Scientist: The target is the delta subunit of ATP synthase from Bacillota, possibly just one domain of it. Its site is mostly helical, and the design is a 66-residue minibinder.

Target sequence: MAARELLSARYAQALFALSRDQRLVDKVQADLDEFANLLETTELPKLFLHPNVQRDVKKALVDKVGVGFSALTLDFFKLLIDKRREAAAKGIIRLYKGLASAERGEVYASVVSARKLASKEATELSARLGGGNKKVLIDERVETSLLGGMIVRVGNKIYDGSVAGRLSRLKHHLTQAQVRITEVKDIAP

Starting binder: MSEEEFDEEEEKELEKEFEEYEKAFAKYGDELKKLLKELRKKFKTMSLEDKFVVVVALYIFLRRLQ

In silico complex, binder last:
Amino acid sequence: MAARELLSARYAQALFALSRDQRLVDKVQADLDEFANLLETTELPKLFLHPNVQRDVKKALVDKVGVGFSALTLDFFKLLIDKRREAAAKGIIRLYKGLASAERGEVYASVVSARKLASKEATELSARLGGGNKKVLIDERVETSLLGGMIVRVGNKIYDGSVAGRLSRLKHHLTQAQVRITEVKDIAP
Amino acid sequence: MSEEEFDEEEEKELEKEFEEYEKAFAKYGDELKKLLKELRKKFKTMSLEDKFVVVVALYIFLRRLQ
């Protein structure tokens, strides 16, 4: 697991544990959904993620955009600001939603696909991810740069079945084969 | 960085942070000071994941006192 992914998982687990202890799991999830939406649709990231904006300014921004958020949610974002880990916010939100879904006996999957999934494809994906027994929540986004296929993320696991991913892996293998042939006499690249 | 090297550095940072919080809580009275001393004993043997939860909780609790 990459170091950045481990860090995001630990923050998400800590937030979830505290949310569960205070019986705020659903409220914090709603707060996080709203914050994630603001990150995608407004100029919030220009200030929240800017390395030169002072911490006090970022905290005031969180208070302003987070009117109605639980104190736990607000304090958590202020923690990220104090730790200079604002860039992890999206990953943490995704992982928190996975933890909340798992507690409800559900599977949360983030799907990025080259084209919108047909209902039959979504049904087949849900059946595979849930093993036929669990409700599956799919958060779909279309990204045409994939050229085809999909990338499915469940928690920290990524299933890259995109055409772009397959071509990148093939290109990498071909480049490695040529480098090995060229370096028959040399042990260092 | 390997996961093991990352975890060792993170654990050292969490222990340093706990010490900083222990000092900060001491300003708010002897009862909290005693609680943090007792918690420190358990903290040293906690898993990395549990230490992380504790440090996050302490940050949040300290903000409520301020």

How do they meet?

Colleague: Structures and outcomes here are computed rather than measured, with each effect coming from a comparison of predicted interfaces. The binder's third helix lays F52, V53, V56 and Y59 across a patch that includes target L7, Y11, A14 and L79. Its first helix offers acidic side chains to target R10, K83 and R85.

Scientist: The first round is D7Q, at a binder aspartate that forms a salt bridge with target R10. What happens?

Colleague: It is predicted to be harmless but no help, so the start remains the running best. Q7 only grazes R10, while binder E10 switches its salt bridge from target R85 to R10, which may compensate.

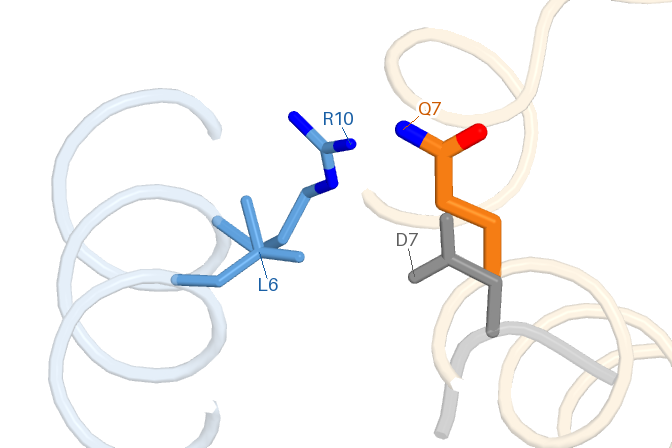
Binder D7Q beside target L6 and R10, with the old side chain gray, the new one orange and target residues blue. In every panel, a dashed line is a polar contact in that particular model; a bond that most other predictions lack is treated as absent in the text.

Scientist: What about F61K, in the third helix, where the phenylalanine has no lasting contact with the target?

Colleague: That is predicted to stabilize the complex, and it becomes the running best. K61 makes no lasting contact either, and binder R63 stops packing against target D75. The contacts don't explain the gain.

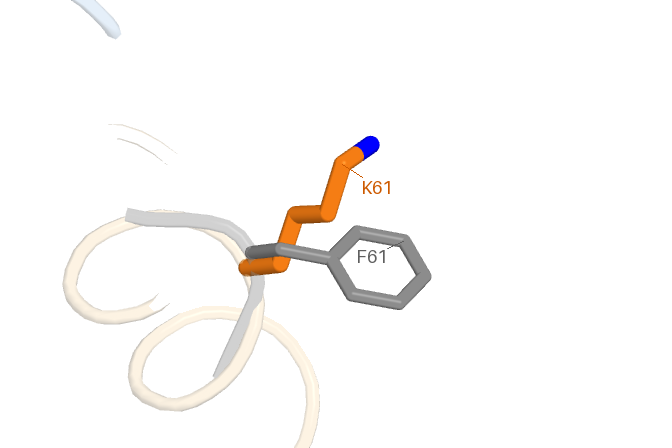
Binder F61K, with no target residue near enough to draw.

Scientist: Binder R64 forms a salt bridge with target D75. How does R64W fare?

Colleague: It is predicted to be harmful, so arginine stays. Tryptophan hydrogen bonds to D75, but a bulky neutral ring is probably a poor exchange for the charge pair.

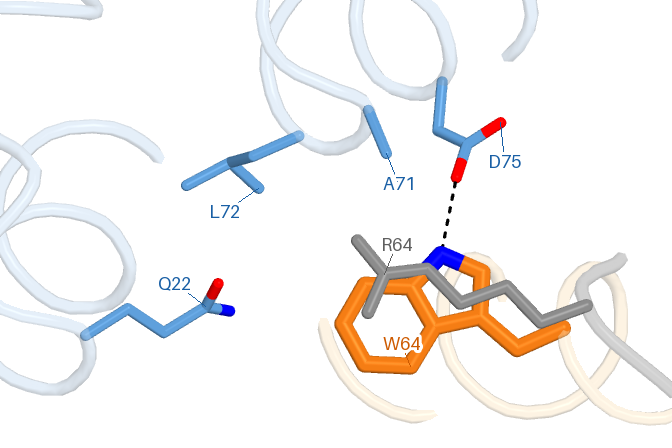
Binder R64W among target Q22, A71, L72 and D75.

Scientist: In the first helix, F6 rests against target A3, L6 and L7. What does F6E do?

Colleague: Predicted stability hardly changes, and the replacement isn't kept. Glutamate has no steady contact, the binder shifts, and its V56 loses touch with target L18. The ring's packing apparently matters less than it looks.

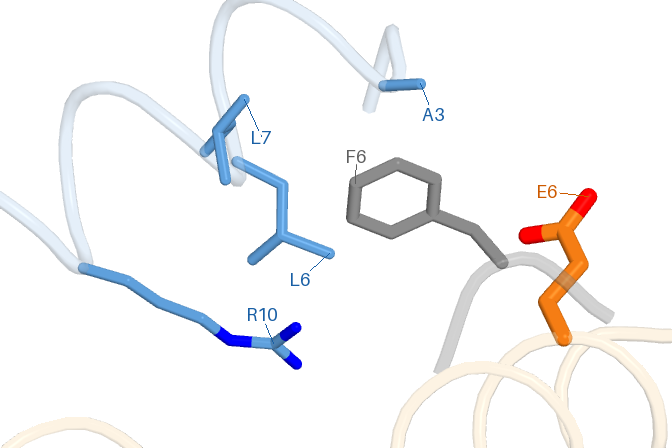
Binder F6E with target A3, L6, L7 and R10.

Scientist: D7Q comes up again, now on the design carrying K61, where D7 still pairs with target R10. And here?

Colleague: This time it is predicted to be helpful, and Q7 joins K61 in the running best. Glutamine again only brushes R10, so its contacts don't account for the difference. A replacement's effect can evidently depend on the rest of the design.

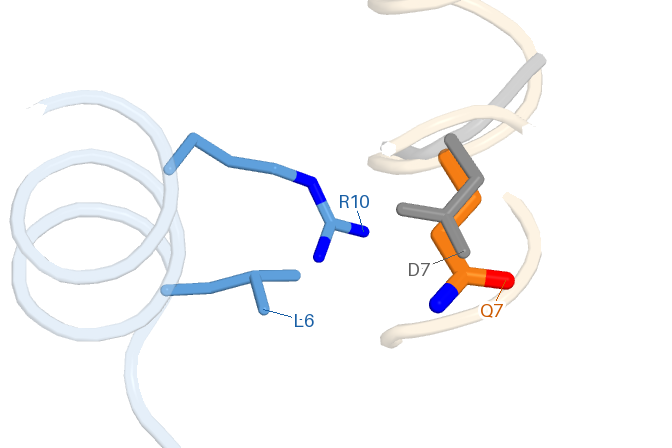
Binder D7Q next to target L6 and R10.

Scientist: Binder A57, in the third helix, just reaches target L18. What comes of A57N?

Colleague: The replacement is predicted to destabilize the complex and is dropped. Asparagine packs against L18, while binder F6 loses target L7. A likely cost is pressing a polar amide against a leucine side chain, which offers no hydrogen bonds in place of water's.

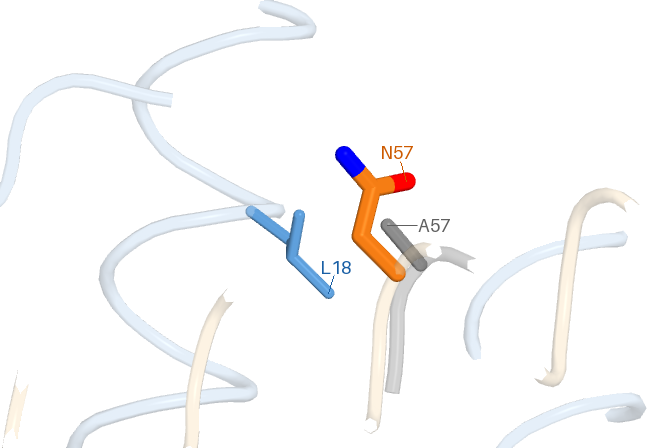
Binder A57N beside target L18.

Scientist: And E17K? That first-helix glutamate makes a salt bridge with target K83.

Colleague: It is predicted to be very harmful, so E17 stays. K17 puts a positive charge near K83. Binder F52 gains contact with target A14, but binder Y59 loses its packing on target K78 and its hydrogen bonds to the backbone of K78 and L79. Turning attraction into repulsion seems to unsettle the neighboring interface too.

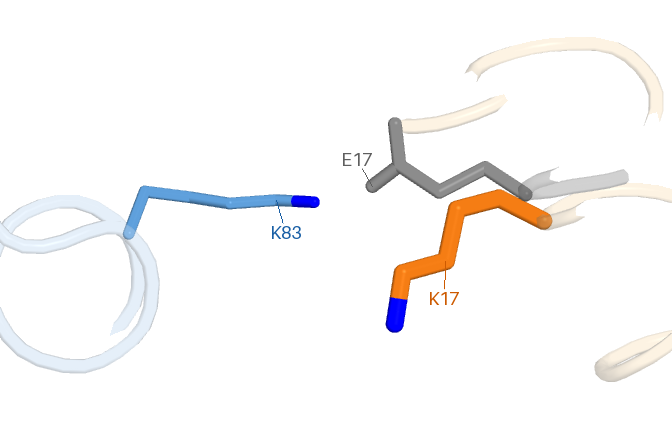
Binder E17K beside target K83.

Scientist: Back at binder F6, lying against target A3, L6 and L7, what does F6Y give?

Colleague: Tyrosine is predicted to be harmless, without a gain, and the running best is unchanged. Y6 holds no steady contact. As with glutamate, losing this packing costs little, which suggests a peripheral position.

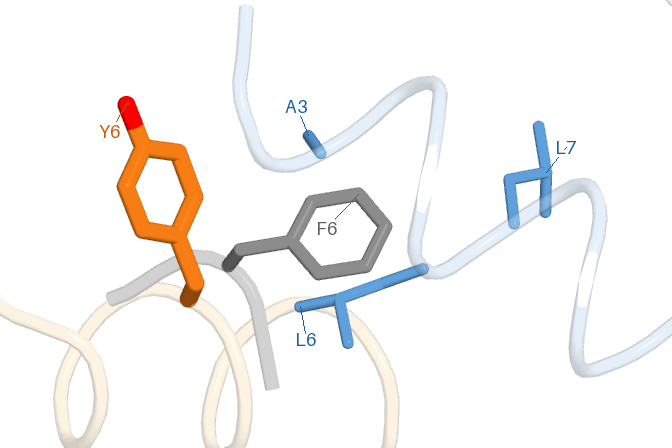
Binder F6Y with target A3, L6 and L7.

Scientist: Binder R63 pairs with target D75 and leans on target K78, but it is close to the positive charges of that lysine and target K59. How does R63Y do?

Colleague: It is predicted to destabilize the complex, so R63 is retained. Tyrosine still lies against K78, but the salt bridge goes, as does binder Y59's hydrogen bond to the target L79 backbone. The attraction to D75 probably outweighs the nearby like charges.

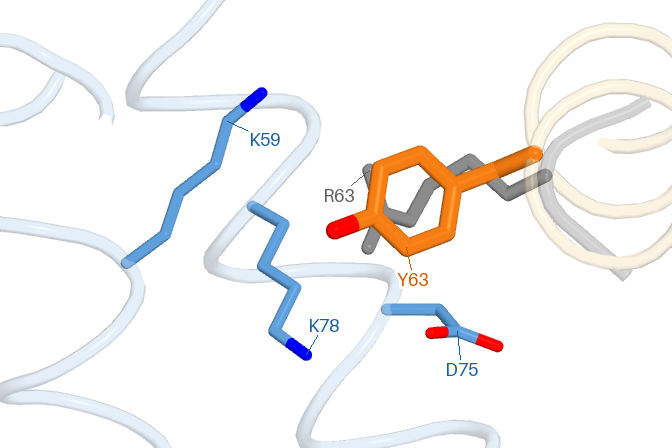
Binder R63Y among target K59, D75 and K78.

Scientist: This round combines E10D and R64K. In the running best, E10 has no steady target partner, and R64 pairs with target D75. What is the result?

Colleague: Together they are predicted to be strongly destabilizing, and neither is kept. D10 forms a salt bridge with target R10, K64 loses hold of D75, and binder F6 leaves target L6 and L7. Lysine's shorter reach may matter, but this round alone can't divide the blame.

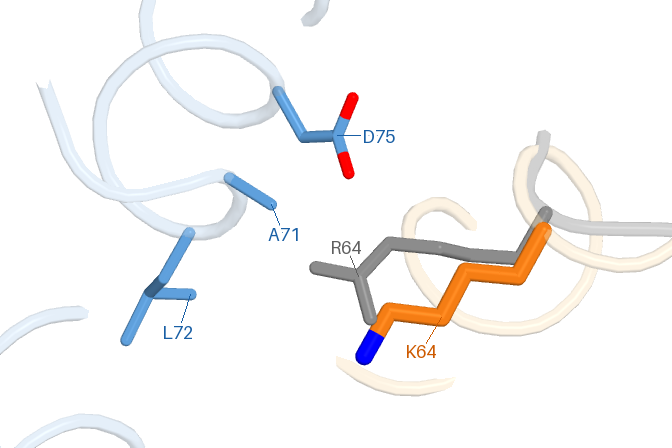
Binder R64K with target A71, L72 and D75.

Scientist: What about L32A, at a second-helix leucine with no regular target contact?

Colleague: It is predicted to be neutral and isn't carried forward. Alanine also stays off the target, and binder F6 loses target L7. The interface seems to depend little on this side chain.

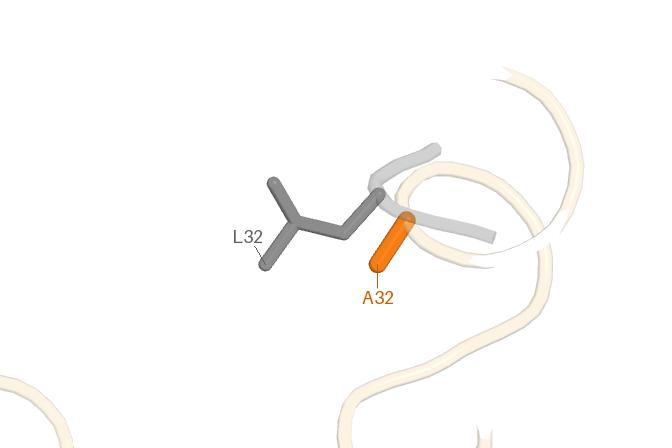
Binder L32A, with no target residue close enough to show.

Scientist: Now E10D comes alone, again replacing a glutamate with no steady partner. How does it compare?

Colleague: It is predicted to be harmful, though less so than the pair, and E10 stays. D10 again bridges to target R10, and binder F6 loses target L7. The shorter side chain may reach R10 at the expense of fit, and aspartate generally suits helices less well. The milder loss suggests that R64K added harm in the pair.

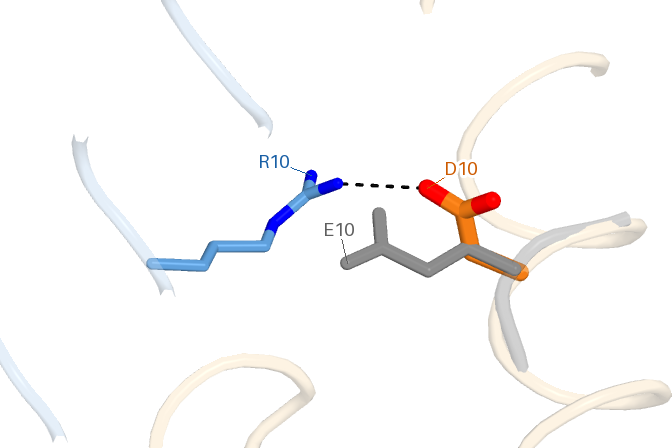
Binder E10D near target R10, with the old binder laid onto the new pose.

Scientist: L36 is another second-helix leucine without lasting target contact. What does L36M do?

Colleague: The prediction is a harmless change with no benefit, so leucine remains. Methionine doesn't engage the target either, and one hydrophobic side chain probably stands in for the other.

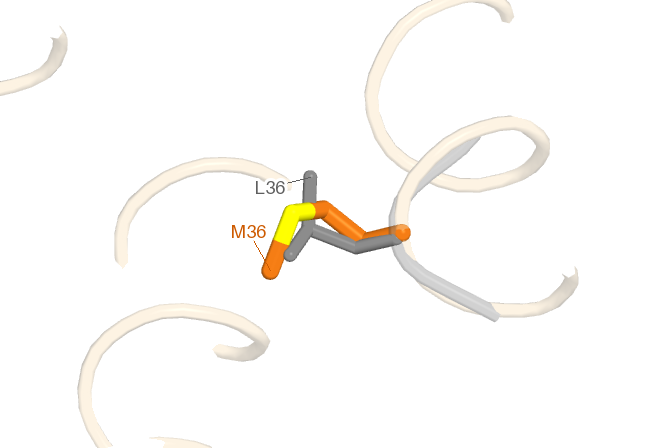
Binder L36M, with no target residue in drawing range.

Scientist: L48P and R64H arrive together, at opposite ends of the third helix. L48 packs against target R10, and R64 has its salt bridge to target D75. What follows?

Colleague: The pair is predicted to stabilize the complex, and both enter the running best. P48 only skims R10, while H64 both hydrogen bonds to D75 and packs against it. Histidine may fit more snugly than tryptophan or lysine, and proline is often tolerated near the start of a helix. Neither is tried alone, so neither can take the credit.

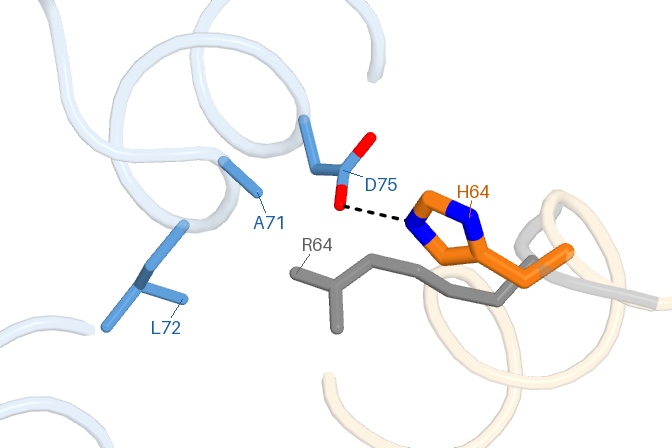
Binder R64H with target A71, L72 and D75.

Scientist: Near the binder's N terminus, E3 rests on target L6. What about E3G?

Colleague: It is predicted to leave stability about the same and isn't adopted. Glycine gives up the contact, which presumably contributes little.

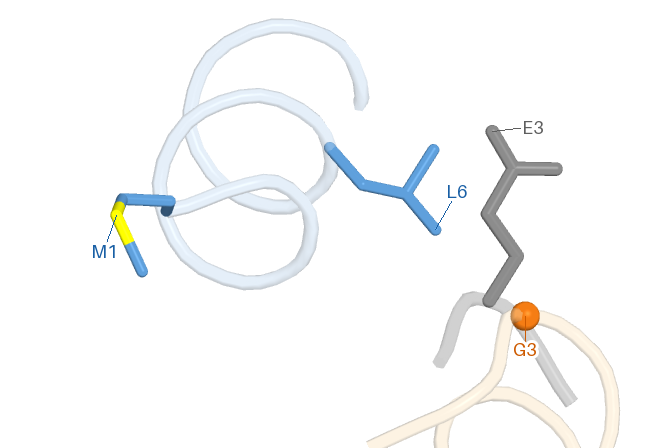
Binder E3G near target M1 and L6.

Scientist: Binder F52, in the third helix, sits against target L7, R10 and Y11. How does F52I turn out?

Colleague: Isoleucine is predicted to be very harmful, so F52 stays. I52 still touches R10 and Y11 and adds target A14, but it loses L7. A shorter, branched side chain probably can't fill the space as the flat ring does.

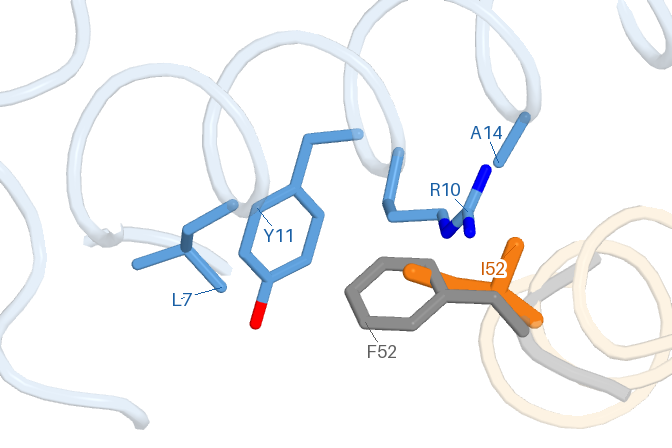
Binder F52I among target L7, R10, Y11 and A14.

Scientist: And F52E, replacing that same ring against target L7, R10 and Y11?

Colleague: It is predicted to destabilize the complex greatly and is discarded. Glutamate contacts target R10, Y11 and A14 and even forms a salt bridge with R10, yet it too misses L7. Pairing a charge apparently can't make up for the aromatic packing.

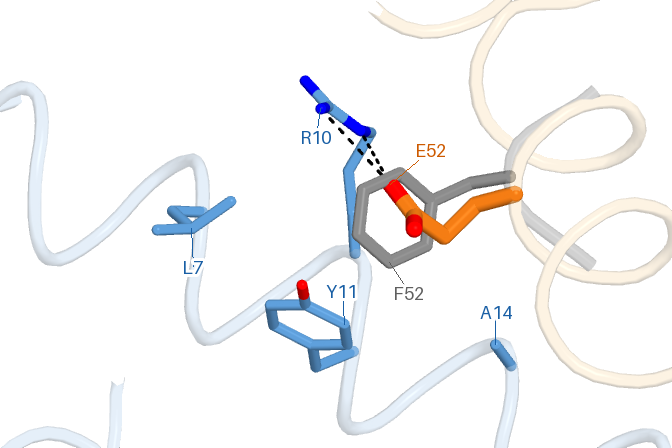
Binder F52E among target L7, R10, Y11 and A14.

Scientist: Which design is best overall?

Colleague: The one carrying D7Q, L48P, F61K and R64H. Its complex is predicted to be far more stable than the starting one, and its interface is modelled with confidence.

Final binder: MSEEEFQEEEEKELEKEFEEYEKAFAKYGDELKKLLKELRKKFKTMSPEDKFVVVVALYIKLRHLQ

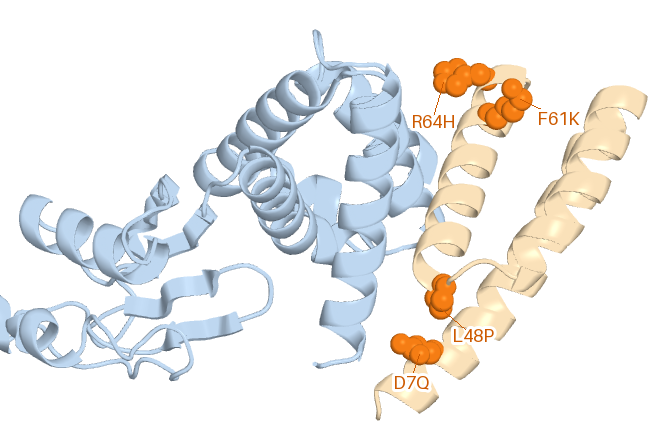
The whole final complex, with the target pale blue, the binder pale orange and side chains that differ from the start as orange spheres.

Scientist: So what does this target want from a binder?

Colleague: The predictions favor a hydrophobic helix face flanked by matching charges. At binder position 52 they favor phenylalanine, spanning target L7, R10 and Y11. Binder V53 and V56 cover target A14 and L18, and binder Y59 hydrogen bonds to target D82 and the backbone of K78 and L79, though these positions are never varied.

Around that face, they favor glutamate at binder 17 for target K83, and arginine at 63 for target D75. Histidine at 64 also engages D75 and is favored together with proline at 48. At binder 10, glutamate does better than aspartate, and it pairs with target R10 in the final design. Binder K61 is predicted to help, as is Q7 alongside it, for reasons the contacts don't reveal. Positions 3, 6, 32 and 36 tolerate what is tried.

The predictions disfavor a positive charge facing target K83, asparagine against target L18, tyrosine at binder 63, tryptophan at 64 and loss of the ring at 52. A new salt bridge to target R10 is not enough to make a replacement favorable.